Reading a Binder Surface on *Streptococcus suis* D-alanine--D-alanine Ligase

What does the binder have to cover? The target is D-alanine--D-alanine ligase from Streptococcus suis, an enzyme that supplies a building block for the bacterial cell wall. The patch in question is mixed. Greasy residues (F25, L26, I52, V33) lie beside acidic ones (D45, E51, D53), and further along sits a pocket lined by M153, Y154, L156 and I177, with K178, I181 and H182 at its edge.

Target: MSIDNIEKFIIGNQMKFPLVVKPRFLSGSSHGVNKVNSLQEIQKDLPNLLEIDNHLVIQEYIEGNDYIVAAIFQDDRVNVGISRAKINKDINFKERYISGEDMFIVDDLPERINSKIELYTQLILDYYEIDGTCYLDFRVSGEDVYFIELGTMYGLSENSAVPTLAKKFGISLTDLIKSDIHRGLTRRKGHFGY

The binder is a minibinder of 91 residues, and two of its helices do the covering. In helix 1, Y5 meets the target's K178, I181 and H182, L26 meets I52, and R29 holds E51. In helix 2, R45 pairs with D45, L57 rests on F25, and W67 fills the pocket.

Starting design: GAQPYRDFIAGLERDRAATAAKLALLIRRREGLRERVPDPADDPRGWWFFNTAIAYLEPAVKGFDDWLAAVSPILRDAEIEEARRLGLPPP

A model of the two together, with the target as the first chain:
């Protein structure tokens, strides 16, 4: 992997700085972690990046607020709830990388944003044929909603996203775990979070 | 039955072992960085990359442990019921 190849990739994909460049191994943890403003900054980072992994992910850096959606399956229905760790986005970044963070139910999003999140959740669940509880990470930037990741190994810490939202829907966490295990979805490798 | 819970726990243990192995590798590589650049101020982005990767994986290993702890009593209850259904002594 060379700086020339990275430059060709950036130009070929019409990507605009600031970017995030990270090892592919950490791709699920991509929240604003180390943005770069130029090719020179990438060149400085490159030896350390390659020490971690010889495959890199390059993404445009998007300023915005993160929301964790839980799609909670009960019988033949799915309940979708929205949560967040904090209002302050700088703190939200740090708390995304630290498990056990308290999640708070979100019920005050503008209707257009809320409708986009719900629509995109439904489309993503249909596309991947999801039939068990999962979480989805979205970033909202102005009027735009970006899908970040989906995870099937959801966090079980007190006040994590799925337990918090399951409580809102009156769903026993034990019953949810049993149901998900019988569906087999939670056996897939996934990202731990929220 | 108990078998889905046994299968799930086996998968968790396998995935935990793999994640723990990646964590150990990254800790070893950070020690290599410490030998070359003992003061983080001399390479703050390099130290940040390893510290962030480790900080991501440590909670992931704990997450596997949390799941194992949550499913173990469920499996135990399922095994008791399975043995009862089959006319066997409790496990």
């Amino acid at each position: 992997m060379s700086i020339d190849n990275i430059e060709k990739f950036i130009i070929g994909n019409q990507m605009k700085f600031p970017l995030v460049v990270k090892p592919r191994f950490l791709s699920g943890s991509s929240h604003g972690v180390n943005k770069v403003n130029s090719l020179q900054e990438i060149q400085k980072d490159l030896p350390n990046l390659l020490e971690i992994d010889n495959h890199l992910v390059i993404q445009e850096y998007i300023e915005g607020n993160d929301y964790i959606v839980a799609a909670i399956f009960q019988d033949d229905r799915v309940n979708v709830g929205i949560s967040r760790a904090k209002i302050n986005k700088d703190i939200n970044f740090k708390e995304r990388y630290i498990s056990g963070e308290d999640m708070f139910i979100v019920d005050d999003l503008p209707e257009r944003i809320n409708s986009k999140i719900e629509l995109y959740t439904q489309l993503i669940l249909d596309y991947y044929e999801i039939d068990g509880t999962c979480y989805l990470d979205f970033r909202v930037s102005g009027e735009d909603v970006y899908f970040i990741e989906l995870g099937t190994m959801y966090g079980l810490s007190e006040n994590s996203a799925v337990p918090t939202l399951a409580k809102k829907f009156g769903i026993s966490l034990t019953d949810l775990i049993k149901s998900d295990i019988h569906r087999g979805l939670t056996r897939r490798k996934g990202h731990f979070g929220y | 039955g108990a078998q889905p819970y046994r299968d799930f726990i086996a998968g968790l243990e396998r995935d935990r072992a793999a994640t723990a192995a990646k964590l150990a590798l990254l800790i070893r590589r950070r020690e290599g960085l410490r030998e070359r650049v003992p003061d983080p101020a001399d390479d703050p982005r390099g130290w940040w990359f390893f510290n962030t990767a480790i900080a991501y994986l440590e909670p992931a290993v704990k997450g596997f442990d949390d799941w194992l702890a949550a499913v173990s009593p469920i499996l135990r209850d399922a095994e008791i019921e399975e043995a009862r259904r089959l006319g066997l002594p409790p496990p």

Nothing here was tested at the bench: the structures and the binding effects are all computed predictions. Each variant is built on the template, meaning the best design so far, and replaces it only if predicted to bind better.

1. Does W48L + Y56H + W67M help or hurt? Hurts, by prediction, and the template stands. All three sites are in helix 2. W48 leaves the target's V33 and N34, and L48 only grazes V33 and F93. H56 keeps L26 but gives up S29 and Y97. M67 still touches Y154, L156 and I177, yet loses M153, F192 and the hydrogen bond to the backbone of Y154. The likely reason is that three aromatic side chains shrink at once; which matters most, this variant cannot say.

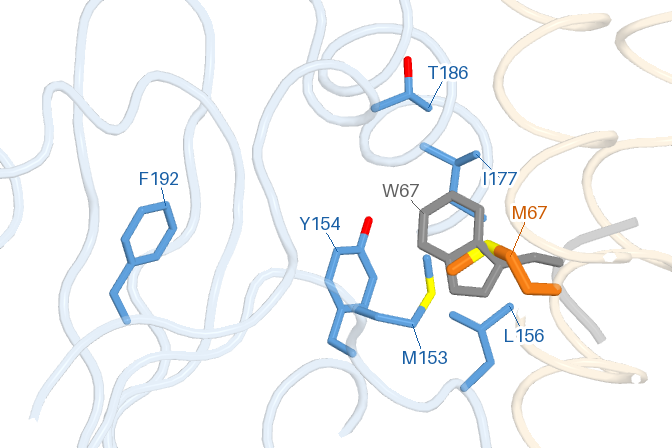
W67M in close-up, old side chain gray and new one orange, with the target's M153, Y154, L156, I177, T186 and F192 in blue. Throughout, dashed lines are the polar contacts of just the one model drawn; the text counts only contacts that most of the models share.

2. Classify the effect of D7S + L26Y + R36I on interface affinity: enhancing, neutral, or detrimental? Neutral, as modelled, so the template stays. In helix 1, L26 rests on the target's I52, while Y26 turns up against E51 instead. R36 has only a faint contact with E51 to lose, and position 7 has no lasting contact before or after. Perhaps tyrosine, both aromatic and polar, simply exchanges a greasy neighbor for an acidic one at little cost.

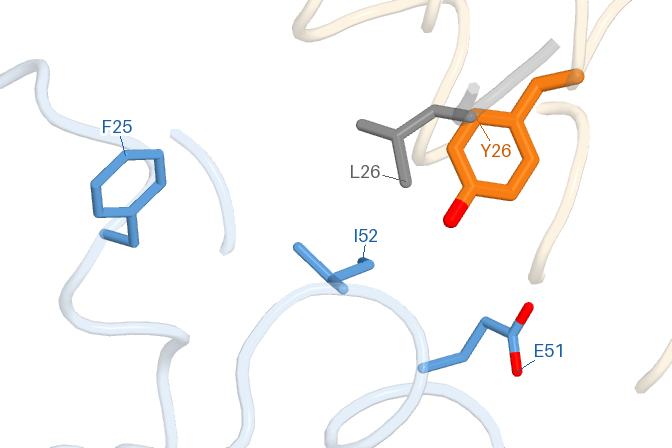
L26Y in close-up, with the target's F25, E51 and I52.

3. How would you describe the impact of L57F on binding? Negligible, most likely, and the template is unchanged. This substitution stands alone, so the reading is clean. In the middle of helix 2, L57 covers the target's F25; F57 covers F25 and L26. Nearby, F50 gains N48 while F49 loses D45. One greasy side chain replaces another on a greasy spot, which probably explains the small effect.

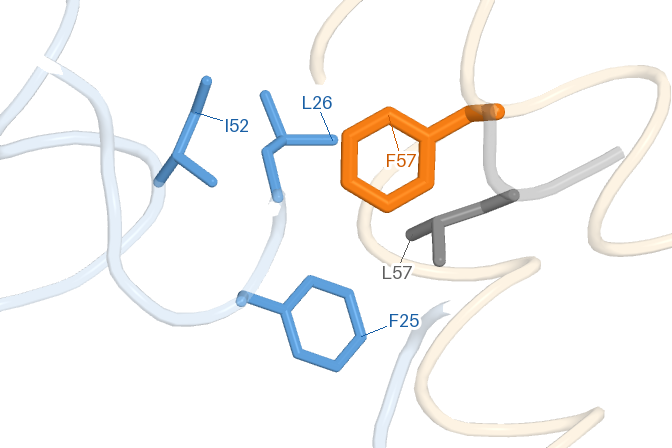
L57F in close-up, with the target's F25, L26 and I52.

4. Does R29K help or hurt? Neither, the prediction says, and R29 remains in the template. In helix 1, arginine lies along the target's E51 and hydrogen-bonds to its backbone. Lysine does both as well. Each carries a positive charge beside an acidic residue, and that shared feature is the plausible reason the swap goes almost unnoticed.

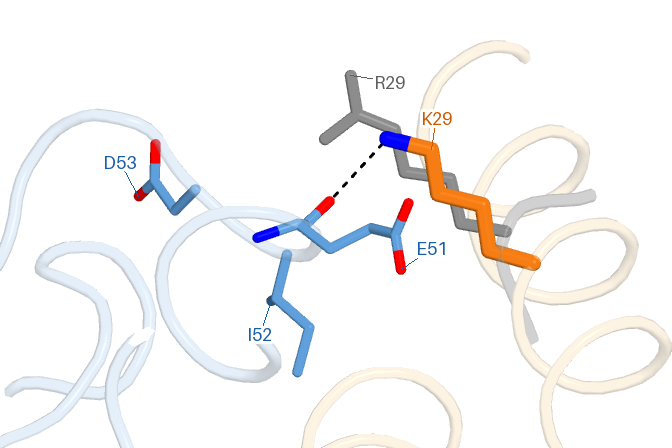
R29K in close-up, with the target's E51, I52 and D53.

5. Classify the effect of D7F + L57P + K62S: enhancing, neutral, or detrimental? Detrimental, and by a wide predicted margin; none of it is kept. Beforehand, L57 rests on the target's F25, K62 skims S157, and D7 touches nothing lasting. Afterwards the model cannot place the variant reliably, so there are no new contacts to read. A fair suspect is L57P, since proline disrupts helices and position 57 is well inside one, but the other two substitutions are not cleared.

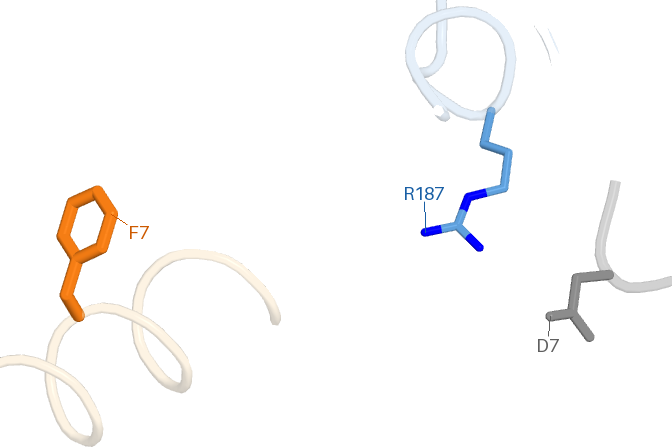
D7F in close-up, the variant laid onto the earlier design's pose, with the target's R187.

6. How would you describe the impact of R45A + W67F on binding? Strongly negative, most likely, and the template holds. At one end of helix 2, R45 forms a salt bridge with the target's D45, and A45 can only brush it. Further along, F67 keeps M153, Y154 and L156 but loses I177, F192 and the hydrogen bond to the backbone of Y154. The inference is that polar partnerships are missed: alanine has no charge, and phenylalanine's side chain cannot hydrogen-bond as tryptophan's can. The two losses cannot be separated.

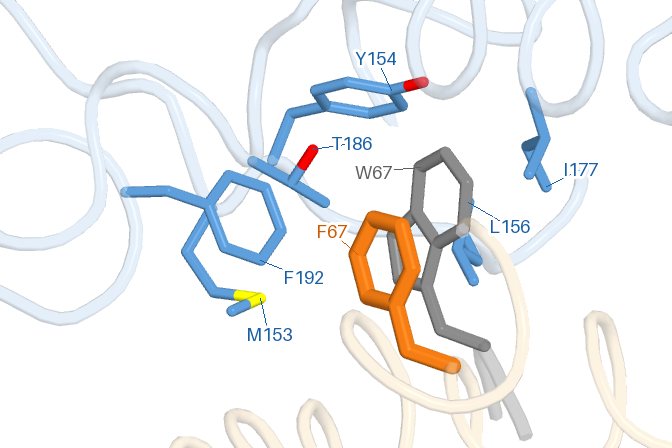
W67F in close-up, with the target's M153, Y154, L156, I177, T186 and F192.

7. Does K62R help or hurt? Neither, as computed, so K62 stays. This helix 2 lysine merely skims the target's S157, and the arginine finds no lasting partner at all. The charge is the same and there was little contact to lose, which probably accounts for the flat result.

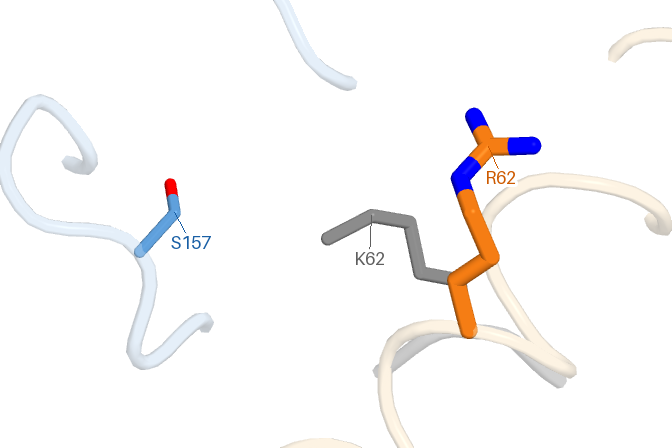
K62R in close-up, with the target's S157.

8. Classify the effect of L57D: enhancing, neutral, or detrimental? Neutral, the model predicts, and the template keeps L57. Is that surprising? The leucine's contact with the target's F25 disappears, D57 makes no lasting contact of its own, and F49 also lets go of D45. An acid looks like a poor match for a greasy spot, yet the predicted cost is negligible. The contacts don't explain why; they suggest only that little depends on this position's side chain.

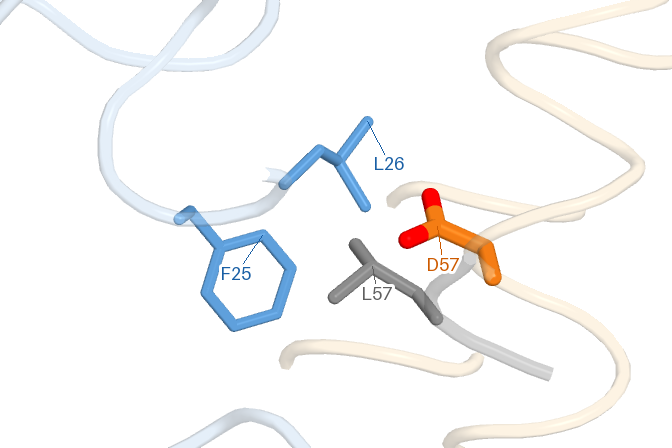
L57D in close-up, with the target's F25 and L26.

9. How would you describe the impact of F49A on binding? Positive, most likely, and A49 enters the template. In helix 2, F49 presses on the target's N34, D45 and L49, while A49 just grazes L49 and I52. Contact is lost here, but R45 gains a hydrogen bond to the backbone of K35, and F50 reaches N48. A likely reading is that a bulky greasy ring suits polar N34 and acidic D45 poorly, and that the smaller residue lets its neighbors settle.

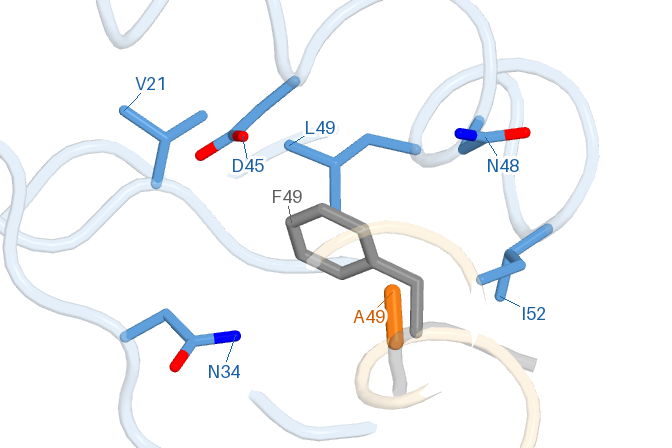
F49A in close-up, with the target's V21, N34, D45, N48, L49 and I52.

10. Does P59R + A60R help or hurt? Helps, by prediction, and both arginines join the template. Their own contacts are thin: P59 rests on the target's S99 where R59 only skims I98 and S99, and R60 has no lasting contact. Elsewhere, R36 gains a hydrogen bond to N48 and Y56 one to the backbone of F25, while F8 loses M153 and T186, and K22 loses its bond to the backbone of I52. Removing a proline from inside helix 2 may steady the helix, but the pair was tried only together.

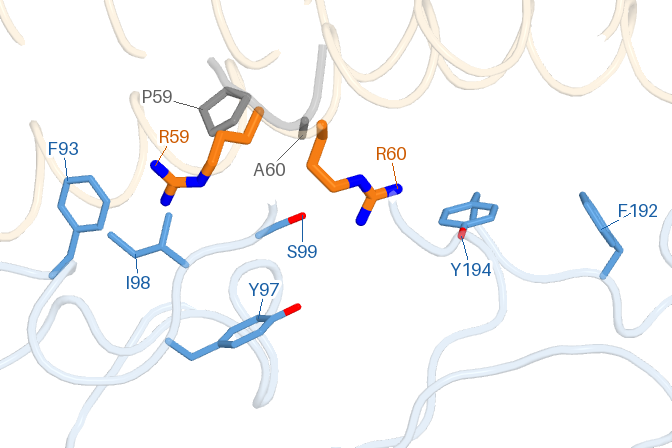
P59R and A60R in close-up, with the target's F93, Y97, I98, S99, F192 and Y194.

11. Classify the effect of A53S + L86S: enhancing, neutral, or detrimental? Neutral, as modelled, and neither is carried forward. In helix 2, position 53 sits on the target's F25 as alanine and as serine alike. Position 86 has no lasting contact either way. K22 regains its hydrogen bond to the backbone of I52, and Y56 touches S29. Alanine and serine are close in size, which fits the quiet outcome.

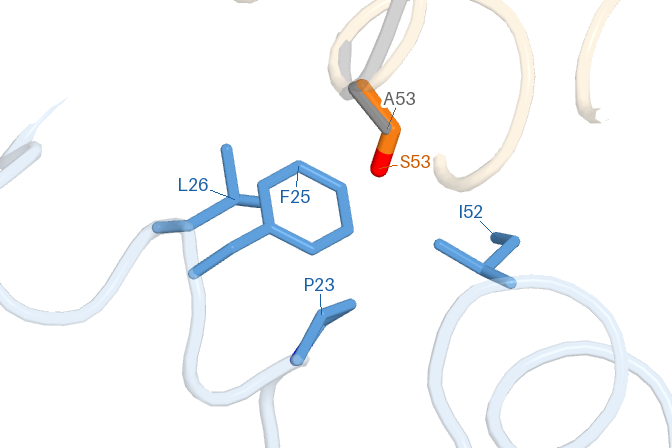
A53S in close-up, with the target's P23, F25, L26 and I52.

12. How would you describe the impact of W48A + A53S + F64M on binding? Positive, most likely, and all three enter the template. W48 spreads over the target's G32, V33, I91 and F93, while A48 keeps only V33. S53 stays on F25, and position 64 grazes M153 before and after. Meanwhile K22, across in helix 1, hydrogen-bonds to the backbone of I52 and forms a salt bridge with D53. That new pairing of opposite charges may outweigh the lost tryptophan surface, though no single substitution can claim the gain.

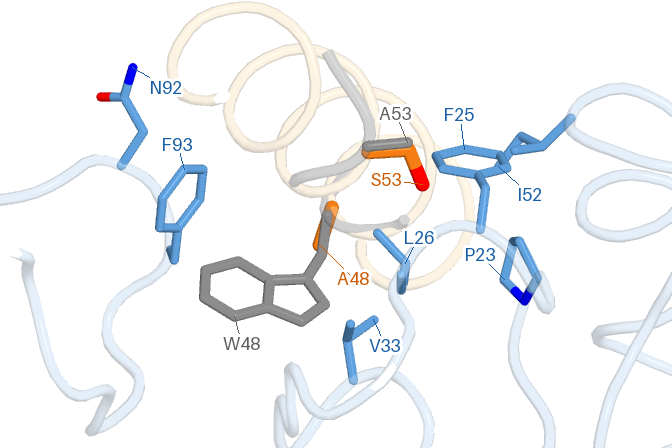
W48A and A53S in close-up, with the target's P23, F25, L26, V33, I52, N92 and F93.

13. Does A48W + S53A + R59P help or hurt? Hurts, the model expects, and the template keeps A48, S53 and R59. W48 now lies on the target's N34 rather than V33, A53 shifts from F25 to I52, and P59 meets I98. F8, R45 and Y56 even pick up contacts, with M153, N34 and H31. What goes missing is the salt bridge from K22 to D53, a plausible reason for the decline. More contacts, then, need not mean a better prediction.

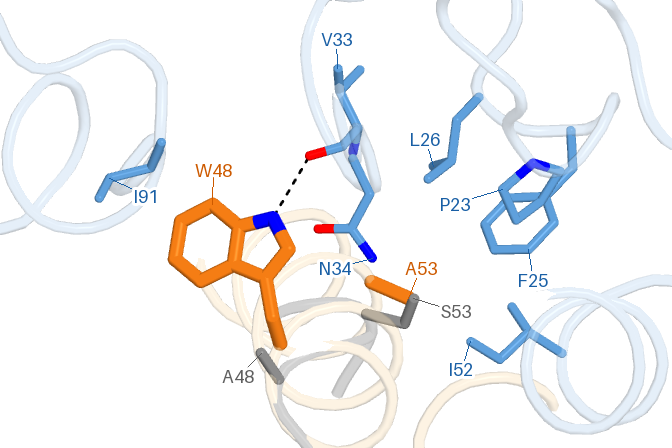
S53A and A48W in close-up, with the target's P23, F25, L26, V33, N34, I52 and I91.

14. Classify the effect of L26V + R36I + L57N: enhancing, neutral, or detrimental? Detrimental, by prediction, and the template stands. V26 barely reaches the target's I52. I36 cannot keep R36's salt bridge with E51, though R29 forms one there. N57 still covers F25 and adds L26. Hydrogen bonds from D43 to N48 and from Y56 to the backbone of F25 vanish too. A shorter side chain at 26 and a lost charge at 36 probably both contribute, in unknown shares.

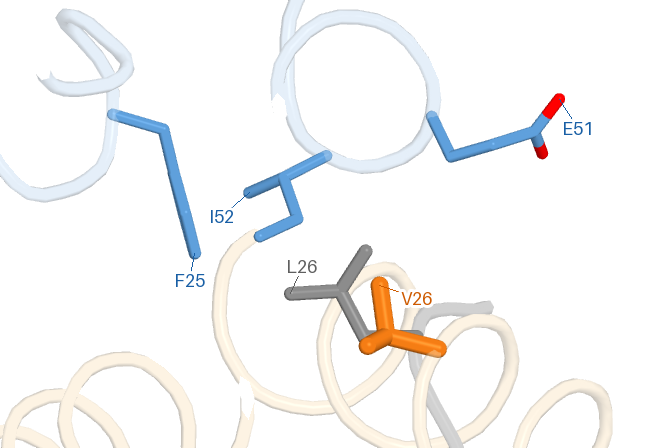
L26V in close-up, with the target's F25, E51 and I52.

15. How would you describe the impact of Y5H + L26Q on binding? Negative, most likely, so Y5 and L26 remain. Near the start of helix 1, Y5 touches the target's K178, I181 and H182 and hydrogen-bonds to H182; H5 keeps I181 alone. Q26 stays on I52 and adds a hydrogen bond to its backbone, but K22 loses both its bond there and its salt bridge with D53. Histidine's smaller side chain probably covers less, yet the blame is shared.

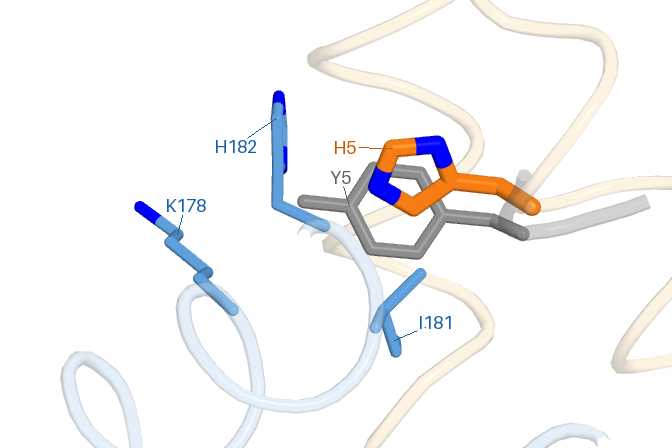
Y5H in close-up, with the target's K178, I181 and H182.

16. Does A49N + G63E + D77E help or hurt? Neither, as computed, and the template is unchanged. N49 settles on the target's V33 and L49, where A49 only grazes its neighbors. E63 and E77 brush M153 and K178, from positions that had no lasting contact. Asparagine is small and polar, so it may fit near N34 and D45 without the bulk of a phenylalanine.

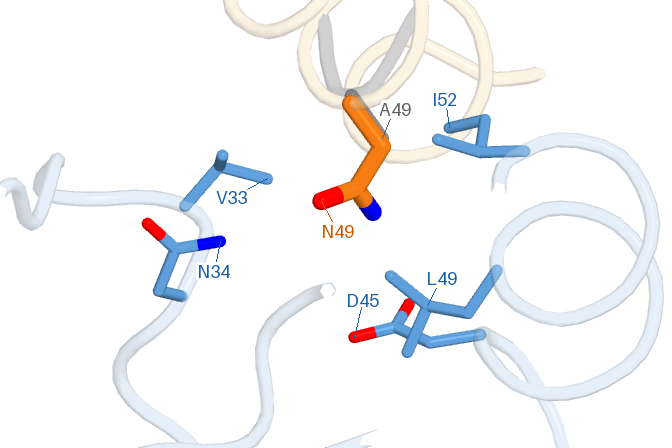
A49N in close-up, with the target's V33, N34, D45, L49 and I52.

17. Classify the effect of Y56W: enhancing, neutral, or detrimental? Neutral, the prediction says, and Y56 stays. In helix 2, the tyrosine lies on the target's F25, L26 and S29 and hydrogen-bonds to the backbone of F25. The tryptophan keeps F25 and L26 and hydrogen-bonds to S29 instead. Both are aromatic with a polar group, a likely reason they come out even.

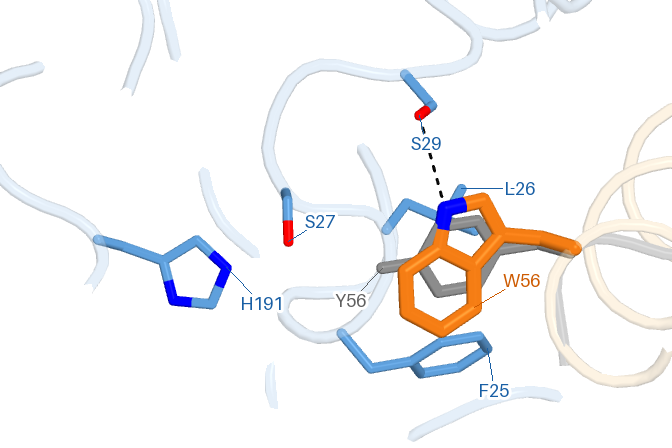
Y56W in close-up, with the target's F25, L26, S27, S29 and H191.

So which design is the overall best? It is the template formed by F49A, then P59R + A60R, then W48A + A53S + F64M, and it is predicted to bind far better than the starting design.

Final design: GAQPYRDFIAGLERDRAATAAKLALLIRRREGLRERVPDPADDPRGWAAFNTSIAYLERRVKGMDDWLAAVSPILRDAEIEEARRLGLPPP

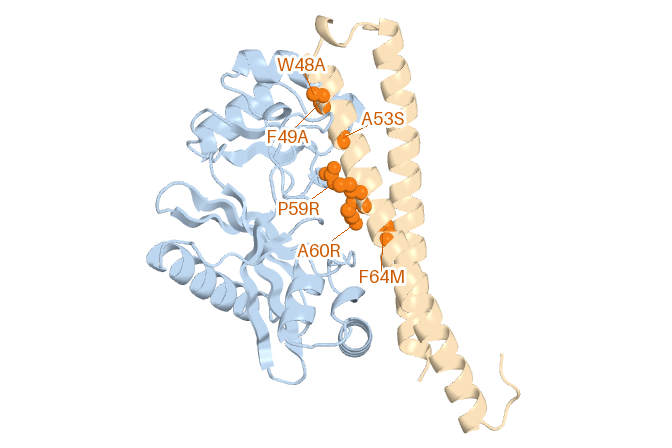
The whole final complex, target pale blue and binder pale orange, with the side chains that differ from the start as orange spheres.

What, then, does this target want from a binder? The predictions favor a large aromatic at 67, ideally tryptophan, which fills the pocket and hydrogen-bonds to the backbone of Y154; both replacements fared badly, though always in company. They favor positive charge facing the acids: R45 for D45, R29 or lysine for E51, and K22 for D53. R36 can also pair with E51, but its loss was tolerated once, when that contact was faint.

Around F25 and I52, they favor an aromatic with a polar group at 56 and leucine at 26, where tyrosine also passed within a group. Position 57 is forgiving, though proline there is best avoided. Y5 looks worth keeping for the edge near H182, with the doubt that its one replacement came paired.

At 49, small or polar beats a bulky greasy ring. At 48, alanine belongs to the best design, while leucine and a restored tryptophan appeared only in losing groups. Position 53 accepts alanine or serine, and arginines at 59 and 60 are favored as a pair. Above all, the predictions advise against trading a charge pair or a well-placed hydrogen bond for mere bulk.